Changing a minibinder against a phage head-to-tail stopper

The target was the head-to-tail stopper from Caudoviricetes.

Target sequence: MTPKPLRVFVYWNLHRKMWSVKALEGPDKGRVVLRTNGPVVLRRVTAKVSEAGRQRVLREGKKNVHAGIVGEYMGGSAAALTPDARLVTYRPYLQGHFTYTDDGSKYEGSDLAILDNKRVYVA

Starting binder sequence: MKPSVRLVLRAMEAQRRQFIELLKRNKKNGGDPAELRFLIRAFEVETYALLELLKKAVRREAASGGSSDSQ

Structure prediction before any mutation:
């Protein structure tokens, strides 16, 4: 039987300065099930930004988690197998979505993401 | 992506080391059972994925004449 990967929401915790991996399904849905600086490999990836959360950050100056990366958790060892990947970033004071750093275009999702240290690479 | 057999084997070695490290950290941090369940499931998923990549890489190298004639 093929083991089914777990869908997770991964966000950078500014306080802990590491990635928090939150389960989106399964027995521990809603809980942070791993904290790590990376690498975290995800597939079938979607970038998520809560506009309501973003507006709260802009209005109140709070550093609340409101954005991150959703995908299927594939461990971290496959990072060494990743093809050439593009860097993406999220700057909430500029716009309400992730962008590719090389050309500024909108990033909405990809087949693969590698989160390592504070960087997000997609392919 | 079409990794070589050697590259996939290196990824499998990295997987083993990472899993052991995360298990040690889990024990050090109080043995959170939710984290442990997650780590075990992730290991199973990653192992299956790496084995599939390995099989494909082996077949690809055998089909291309492999390395036996280059030695």
């Amino acid at each position: 039987m093929t083991p089914k990967p777990l869908r997770v929401f991964v966000y950078w915790n500014l306080h802990r300065k590491m990635w928090s991996v939150k389960a989106l399904e399964g027995p521990d849905k809603g809980r942070v099930v791993l904290r790590t600086n990376g690498p975290v490999v995800l597939r079938r990836v979607t970038a998520k930004v809560s506009e309501a959360g973003r507006q709260r950050v802009l209005r109140e100056g709070k550093k609340n988690v409101h954005a991150g990366i959703v995908g299927e958790y594939m461990g971290g060892s496959a990072a060494a197998l990743t093809p050439d990947a593009r860097l993406v970033t999220y700057r909430p004071y500029l716009q309400g979505h992730f962008t590719y750093t090389d050309d500024g275009s909108k990033y909405e999702g990809s087949d693969l993401a590698i989160l390592d240290n504070k960087r997000v690479y997609v392919a | 992506m079409k990794p070589s057999v050697r590259l996939v084997l290196r990824a499998m070695e990295a997987q083993r080391r990472q899993f052991i490290e995360l298990l040690k950290r889990n024990k050090k941090n109080g043995g959170d059972p939710a984290e442990l369940r997650f780590l075990i499931r992730a290991f199973e998923v990653e192992t299956y994925a790496l084995l599939e990549l390995l099989k494909k890489a082996v077949r690809r190298e055998a089909a291309s004449g492999g390395s036996s004639d280059s030695q």

All structures and outcomes here were computed, and none was confirmed by experiment.

1. The first variant changed the binder's arginine 25 to glutamate and arginine 41 to histidine. Arg25, in helix 1, had hydrogen-bonded to the backbone of target Arg35, and Arg41, in helix 2, to that of target Lys4. Were the binder to take on both changes, the predicted result would be an improvement in binding, so this became the working design. Glu25 made no steady contact, while His41 kept the Lys4 bond and also lay against target Leu6. Elsewhere, binder Gln18 gained a hydrogen bond to the backbone of target Pro39, and binder Glu35 a salt bridge to target Arg35. Shedding positive charge near basic target residues may have helped, though neither change could be credited alone.

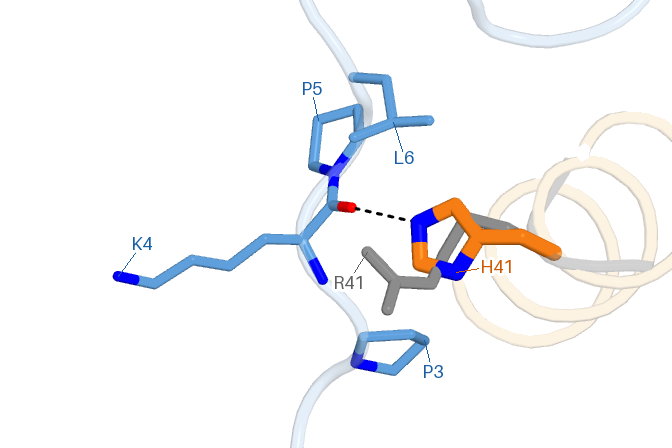
Arginine 41 to histidine beside target Pro3, Lys4, Pro5 and Leu6, with the old side chain gray, the new one orange and the target's residues blue. These views use one predicted model apiece and draw its polar contacts as dashes; the description keeps to bonds found in a majority of the models.

2. Alanine 11 was changed to valine and histidine 41 to glutamine. Ala11, in helix 1, had rested on target Leu81, and His41 had engaged target Lys4 and Leu6. The model suggested that the pair left affinity about where it was, and the working design stayed the same. Val11 reached target Ser77 as well as Leu81, while Gln41 kept the Lys4 bond but lost Leu6. Binder Gln18 also lost its hydrogen bonds to the target backbone. Gains and losses may have cancelled, or these contacts may have mattered little.

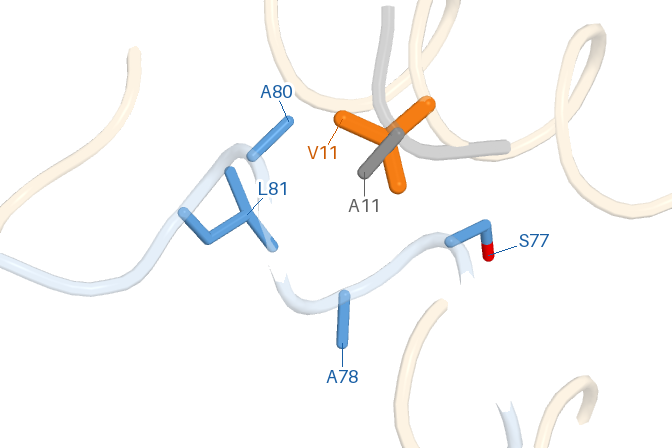
Alanine 11 to valine beside target Ser77, Ala80 and Leu81.

3. Leucine 7 was changed to valine and tyrosine 48 to threonine. Leu7, in helix 1, had touched target Leu81, while Tyr48, in helix 2, had covered target Thr2 and Pro3 and hydrogen-bonded to Thr2. Against the target, these changes made for a worse binder in the prediction and were dropped. Both smaller residues kept their packing partners, but the Thr2 hydrogen bond disappeared, as did the salt bridge from binder Glu35. Threonine probably lacked the reach and broad face of the tyrosine ring.

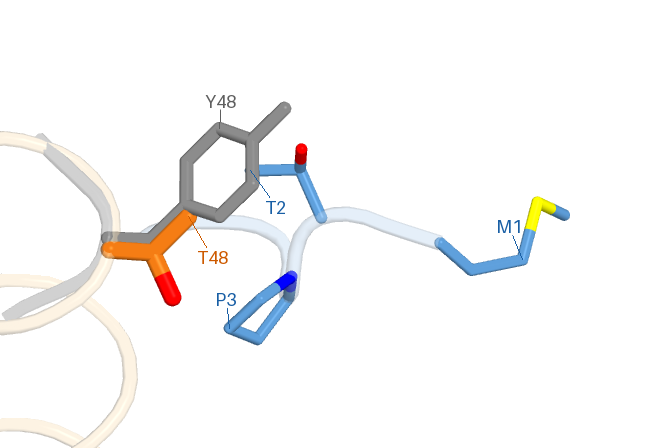
Tyrosine 48 to threonine beside target Met1, Thr2 and Pro3.

4. Glutamine 18 was changed to leucine and arginine 37 to glycine. Gln18, in helix 1, had hydrogen-bonded to the backbone of target Pro39 and Gly76. Arg37, in helix 2, had formed a salt bridge with target Asp28, although it also lay near the like-charged target Arg31. In the computational screen, the pair was predicted to weaken binding and was not kept. Leu18 lay against Pro39 and Gly76 without bonding, and Gly37 had no lasting contact. The missing salt bridge, together with a more flexible helix, offered a plausible cause.

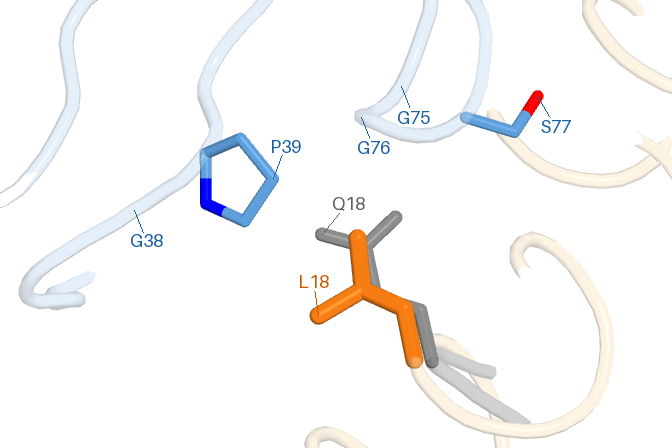
Glutamine 18 to leucine beside target Pro39, Gly76 and Ser77.

5. Alanine 14 was changed to proline and leucine 39 to lysine. Ala14, in helix 1, had only grazed target Ser77, and Leu39, in helix 2, had only grazed target Leu34. The modelled complex was likely much looser than with the working design, so the variant was discarded. Pro14 still brushed Ser77 and Lys39 settled against Leu34, but binder Gln18 lost its hydrogen bonds. Proline lacks the backbone hydrogen that a helix needs and may have distorted helix 1. Placing a charge against a leucine could have added to the cost.

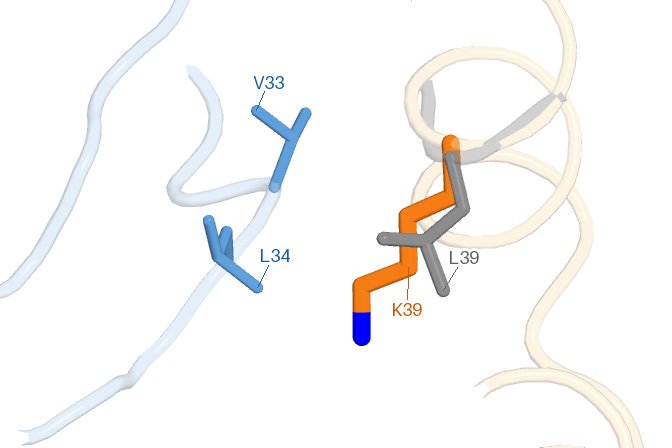
Leucine 39 to lysine beside target Val33 and Leu34.

6. Methionine 1 was changed to asparagine and tyrosine 48 to glutamine. Met1, at the binder's looped tip, had lain against target Leu81 and Pro83, and Tyr48 against target Thr2 and Pro3. In this variant, predicted recognition of the target was poorer, and the working design was retained. Asn1 hardly reached Leu81, and Gln48 made only a glancing contact with Pro3, without the Thr2 hydrogen bond. Both polar amides appeared to be poor substitutes for side chains with more nonpolar surface.

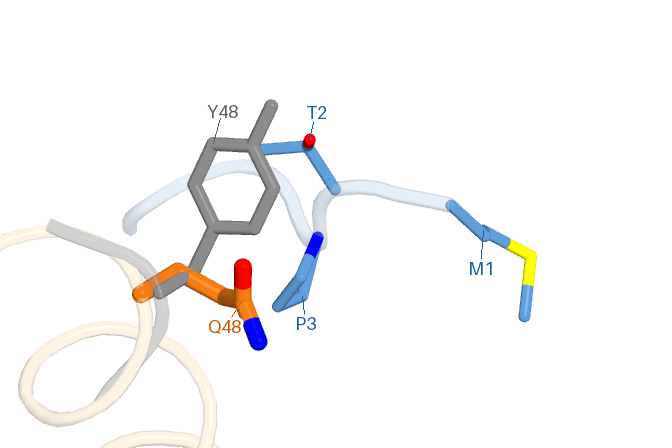
Tyrosine 48 to glutamine beside target Met1, Thr2 and Pro3.

7. Glutamate 35 was changed to leucine and glutamate 46 to tyrosine, both in helix 2. Glu35 had touched target Val33 and paired with target Arg35. Glu46 had lain along target Met74 and Gly75 and hydrogen-bonded to both the backbone and side chain of target Ser77. Were the binder to adopt these changes, the expected result would be a large loss of binding, so they were rejected. The model could not place this variant reliably, leaving no contacts to interpret. One possibility was that a bulky ring could not fit where the carboxylate had met Ser77.

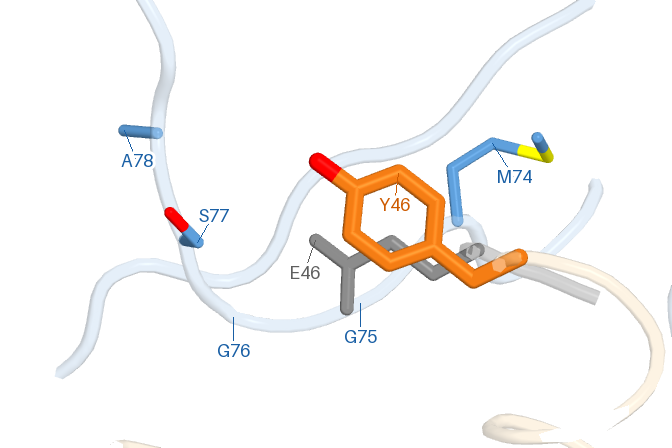
Glutamate 46 to tyrosine, shown with target Met74, Gly75, Gly76 and Ser77.

8. Phenylalanine 38 was changed to valine and leucine 50 to threonine, both in helix 2. Phe38 had sat in a hydrophobic patch formed by target Leu6, Val8, Val33, Leu34 and Tyr73, whereas Leu50 had merely brushed target Ser77 and Leu81. The model suggested that the pair left affinity far lower than before, and it was set aside. Val38 reached only Leu6 and Val33, Thr50 grazed Ser77, and binder Glu35 lost its salt bridge. Valine was probably too small to cover the patch, although the change at 50 may also have disturbed the binder's own packing.

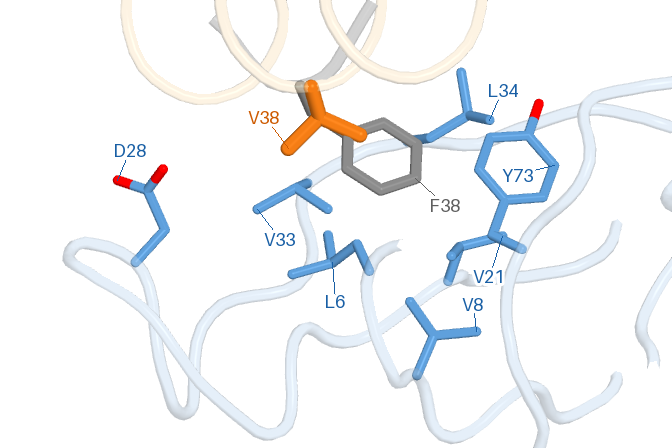
Phenylalanine 38 to valine beside target Leu6, Val8, Val33, Leu34 and Tyr73.

9. Serine 4 was changed to threonine and glutamate 35 to alanine. Ser4, in the binder's opening loop, had made no steady contact, while Glu35 had engaged target Val33 and Arg35. Against the target, this pair made for a better predicted binder and was carried into the working design. Thr4 remained free of the target, and Ala35 gave up the salt bridge and scarcely touched Val33. Elsewhere, binder Ala11 reached target Ser77, and binder Glu46 added a hydrogen bond to the backbone of target Gly76. The salt bridge was apparently dispensable, and the helices may have seated more favorably without it.

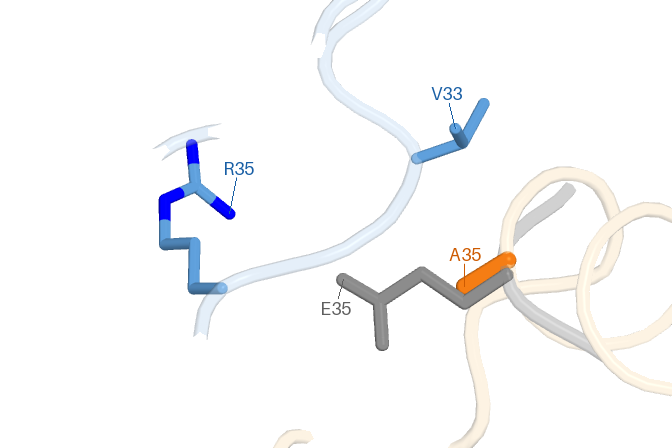
Glutamate 35 to alanine beside target Val33 and Arg35.

10. Phenylalanine 38 was changed to isoleucine and leucine 50 to tryptophan. Phe38 had filled the patch between target Leu6 and Tyr73, and Leu50 had sat at the fringe of target Ser77 and Leu81. In the screen, these changes were predicted to weaken binding severely and were not adopted. No trustworthy arrangement of the complex emerged. As with valine, a branched aliphatic residue may have been unable to replace the flat ring, but crowding by tryptophan could also have been responsible.

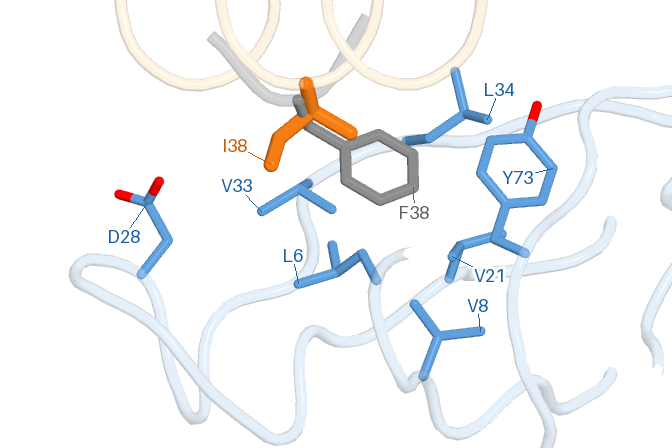
Phenylalanine 38 to isoleucine, shown with target Leu6, Val8, Val33, Leu34 and Tyr73.

11. Leucine 7 was changed to arginine and glutamate 46 to methionine. Leu7 had rested on target Leu81, and Glu46 had hydrogen-bonded to target Gly76 and Ser77. The predicted complex was likely far looser than with the working design, which therefore stood. Arg7 found no steady partner, Met46 touched only target Met74, and binder Ala11 came away from Ser77 and Leu81. A carboxylate is well suited to accepting hydrogen bonds from backbone amides and a serine hydroxyl, and methionine probably could not supply that anchor.

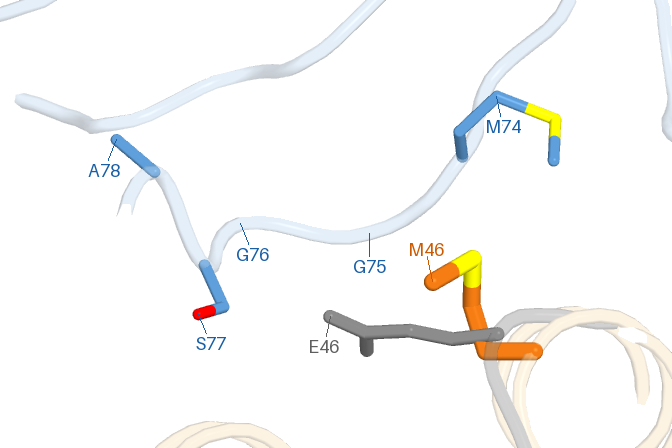
Glutamate 46 to methionine beside target Met74, Gly75, Gly76 and Ser77.

12. Glutamine 18 was changed to glutamate and proline 33 to lysine. Gln18 had bonded to the backbone of target Pro39 and Gly76, while Pro33, at the start of helix 2, had made no regular contact. In this variant, computed recognition of the target was much poorer, and both changes were dropped. Glu18 bonded to target Ser77 instead, Lys33 stayed clear of the target, and binder Leu22 lost contact with target Leu34. Glutamate cannot donate hydrogen bonds to backbone carbonyls, so its charge may have been unwelcome there. Removing the proline could also have altered how helix 2 began.

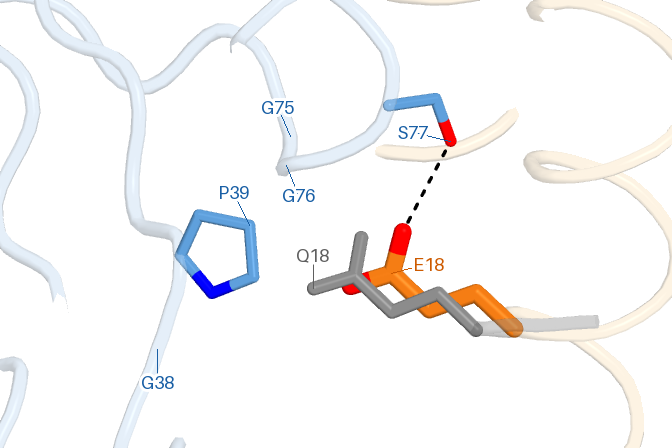
Glutamine 18 to glutamate beside target Pro39, Gly76 and Ser77.

13. Leucine 7 was changed to phenylalanine and valine 45 to glutamate. Leu7 had touched target Leu81, and Val45, in helix 2, had nestled among target Pro3, Pro5 and Met74. Were the binder to carry both changes, the predicted result would be a severe loss of binding, so neither was kept. The model gave no dependable placement for this variant. Burying a charge among prolines and a methionine seemed the likelier problem, though the phenylalanine could not be ruled out.

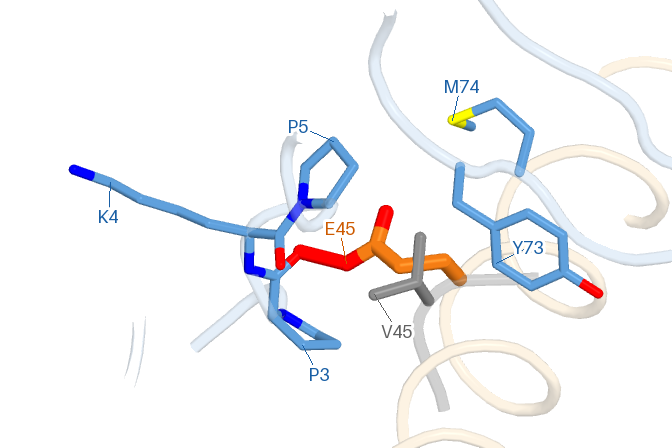
Valine 45 to glutamate, shown with target Pro3, Pro5 and Met74.

14. Glutamate 46 was changed to lysine and tyrosine 48 to histidine. Glu46 had held target Gly76 and Ser77 through hydrogen bonds, and Tyr48 had covered target Thr2 and Pro3. The model suggested that this left affinity much lower than before, and the variant was abandoned. His48 kept the same packing partners, but Lys46 lost the hydrogen bonds and only skimmed target Met74. Binder Leu7 also left target Leu81. The contacts pointed mainly to position 46, where a hydrogen-bond donor had replaced an acceptor.

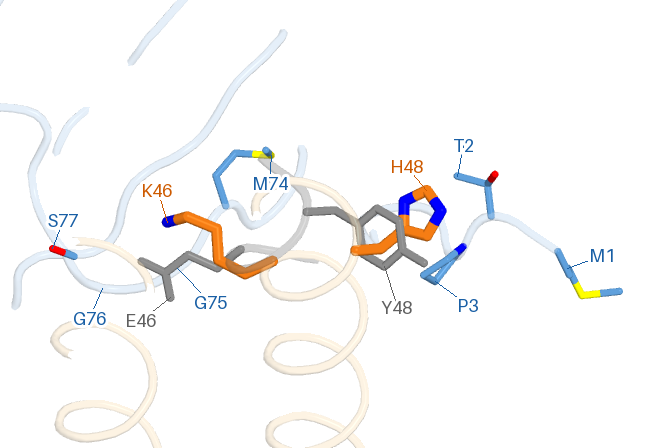
Glutamate 46 to lysine and tyrosine 48 to histidine, with target Thr2, Pro3, Met74, Gly76 and Ser77.

15. Glutamine 15 was changed to alanine and alanine 42 to glycine. Gln15, in helix 1, had lightly touched target Ser77, and Ala42, in helix 2, had pressed against target Tyr73. Against the target, the pair made for a better binder in the model, and the variant became the working design. Ala15 still grazed Ser77, Gly42 hardly touched Tyr73, and binder Phe38 now also reached target Val21. Removing a methyl group one helical turn from Phe38 may have let the ring sit deeper, although the two changes were not tested separately.

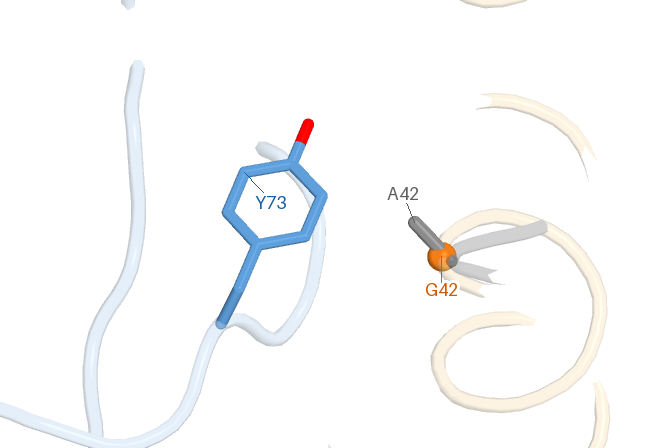
Alanine 42 to glycine beside target Tyr73.

16. Glutamine 18 was changed to tyrosine and glutamate 44 to valine. Gln18 had bonded to the backbone of target Pro39 and Gly76, and Glu44, in helix 2, had leaned on target Pro3. In the screen, the pair was predicted to weaken binding and was left behind. Tyr18 hydrogen-bonded to target Thr36 and the backbone of Gly38 and Pro39, and lay against Pro39 and Gly76. Val44 still touched Pro3, but binder Tyr48 lost its bond to target Thr2. The contacts did not clearly explain the result, since the interface around position 18 looked richer.

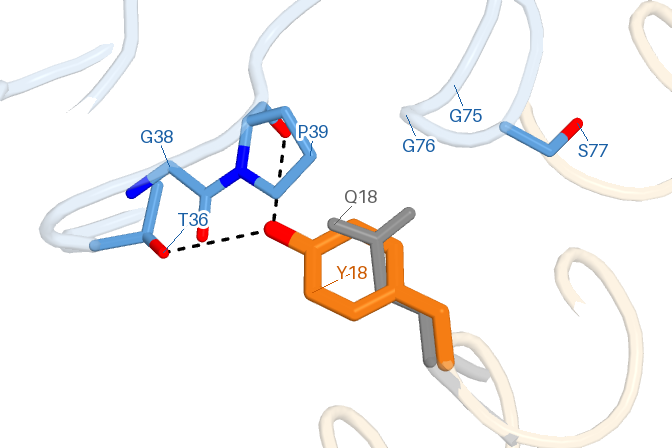
Glutamine 18 to tyrosine beside target Thr36, Gly38, Pro39 and Gly76.

17. Leucine 7 was changed to arginine and alanine 11 to valine. Both original residues had rested on target Leu81. The modelled complex was likely no different in strength from that of the working design, which stayed in place. Arg7 lay along Leu81 and hydrogen-bonded to the backbone of target Ala80, while Val11 touched target Ser77 and Leu81. The hydrocarbon stem of arginine could apparently stand in for leucine. This suggested that the large predicted loss in variant 11 had owed more to replacing Glu46.

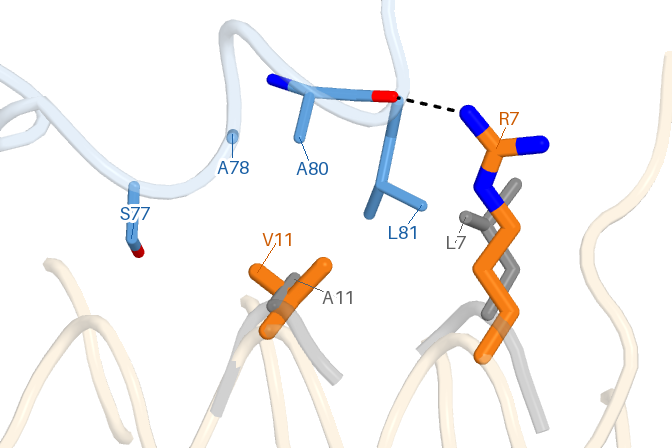
Alanine 11 to valine and leucine 7 to arginine beside target Ser77, Ala80 and Leu81.

18. Glutamine 18 was changed to threonine and histidine 41 to tryptophan. Gln18 had bonded to target Pro39 and Gly76, while His41 had bonded to target Lys4 and touched target Leu6. In this variant, predicted recognition of the target was intact but no better, so the working design was unchanged. Thr18 had no persistent contact, and Trp41 kept the Lys4 backbone bond while lying against target Pro3 and Lys4. Binder Phe38 lost target Val21. Either the larger ring made up for the losses or, as variant 2 had hinted, the Gln18 bonds were not essential.

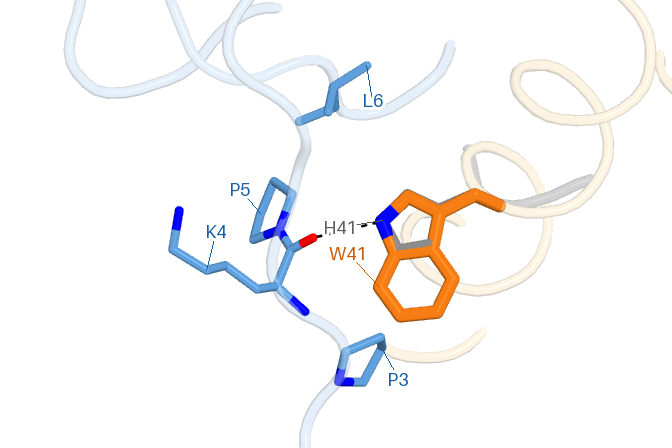
Histidine 41 to tryptophan beside target Pro3, Lys4, Pro5 and Leu6.

19. Alanine 15 was changed to serine and glutamate 46 to serine. Ala15 had brushed target Ser77, and Glu46 had hydrogen-bonded to target Gly76 and Ser77. Were the binder to take on these changes, the expected result would be a loss of binding, and they were not carried forward. Ser15 gained a hydrogen bond to Ser77, but Ser46 only grazed target Met74 and Gly75. Serine was probably too short to reach the groups that glutamate had held, and the new bond from helix 1 did not appear to make up the difference.

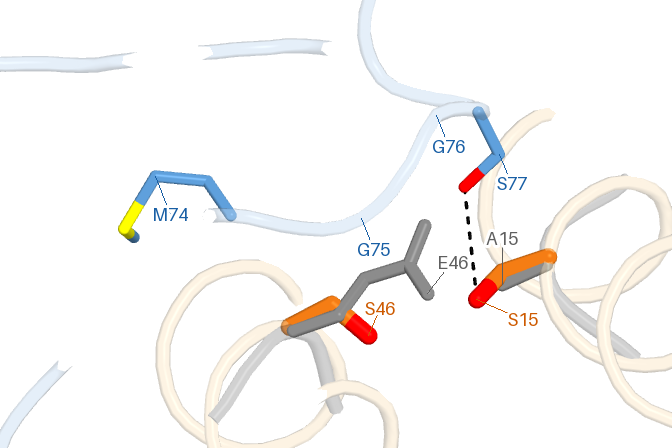
Glutamate 46 to serine and alanine 15 to serine beside target Met74, Gly75, Gly76 and Ser77.

The best design overall was variant 15, which had a confidently modelled interface and was predicted to bind far better than the starting binder. It combined serine 4 to threonine, glutamine 15 to alanine, arginine 25 to glutamate, glutamate 35 to alanine, arginine 41 to histidine and alanine 42 to glycine.

Final binder sequence: MKPTVRLVLRAMEAARRQFIELLKENKKNGGDPAALRFLIHGFEVETYALLELLKKAVRREAASGGSSDSQ

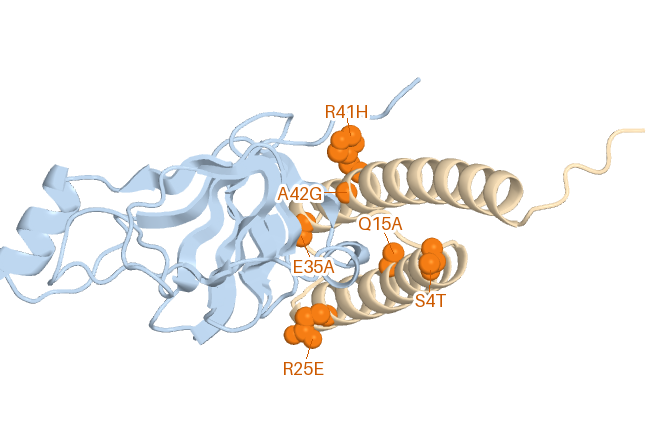
The whole final complex, with the target pale blue, the binder pale orange and the side chains that differ from the start as orange spheres.

Because every variant carried paired changes, the preferences of single positions remained inferences. The predictions favored an interface carried mainly by the binder's helix 2. It needed an aromatic Phe38 on the target's hydrophobic patch around Leu6, Val33 and Tyr73, a nonpolar Val45 among target Pro3, Pro5 and Met74, and the carboxylate of Glu46 on target Gly76 and Ser77. Binder Tyr48 over target Thr2 and Pro3, and binder Arg37 paired with target Asp28, also seemed worth keeping.

Small residues at binder positions 15, 35 and 42 belonged to the favored design. Position 41 accepted histidine, glutamine or tryptophan, each bonding to the backbone of target Lys4. Positions 7 and 11 tolerated some variety while they kept nonpolar contact with target Leu81, and position 18 fared best with glutamine or threonine. The predictions disfavored variants that replaced Glu46, shrank Phe38 or Tyr48, put a charge at 45, or placed a proline within helix 1.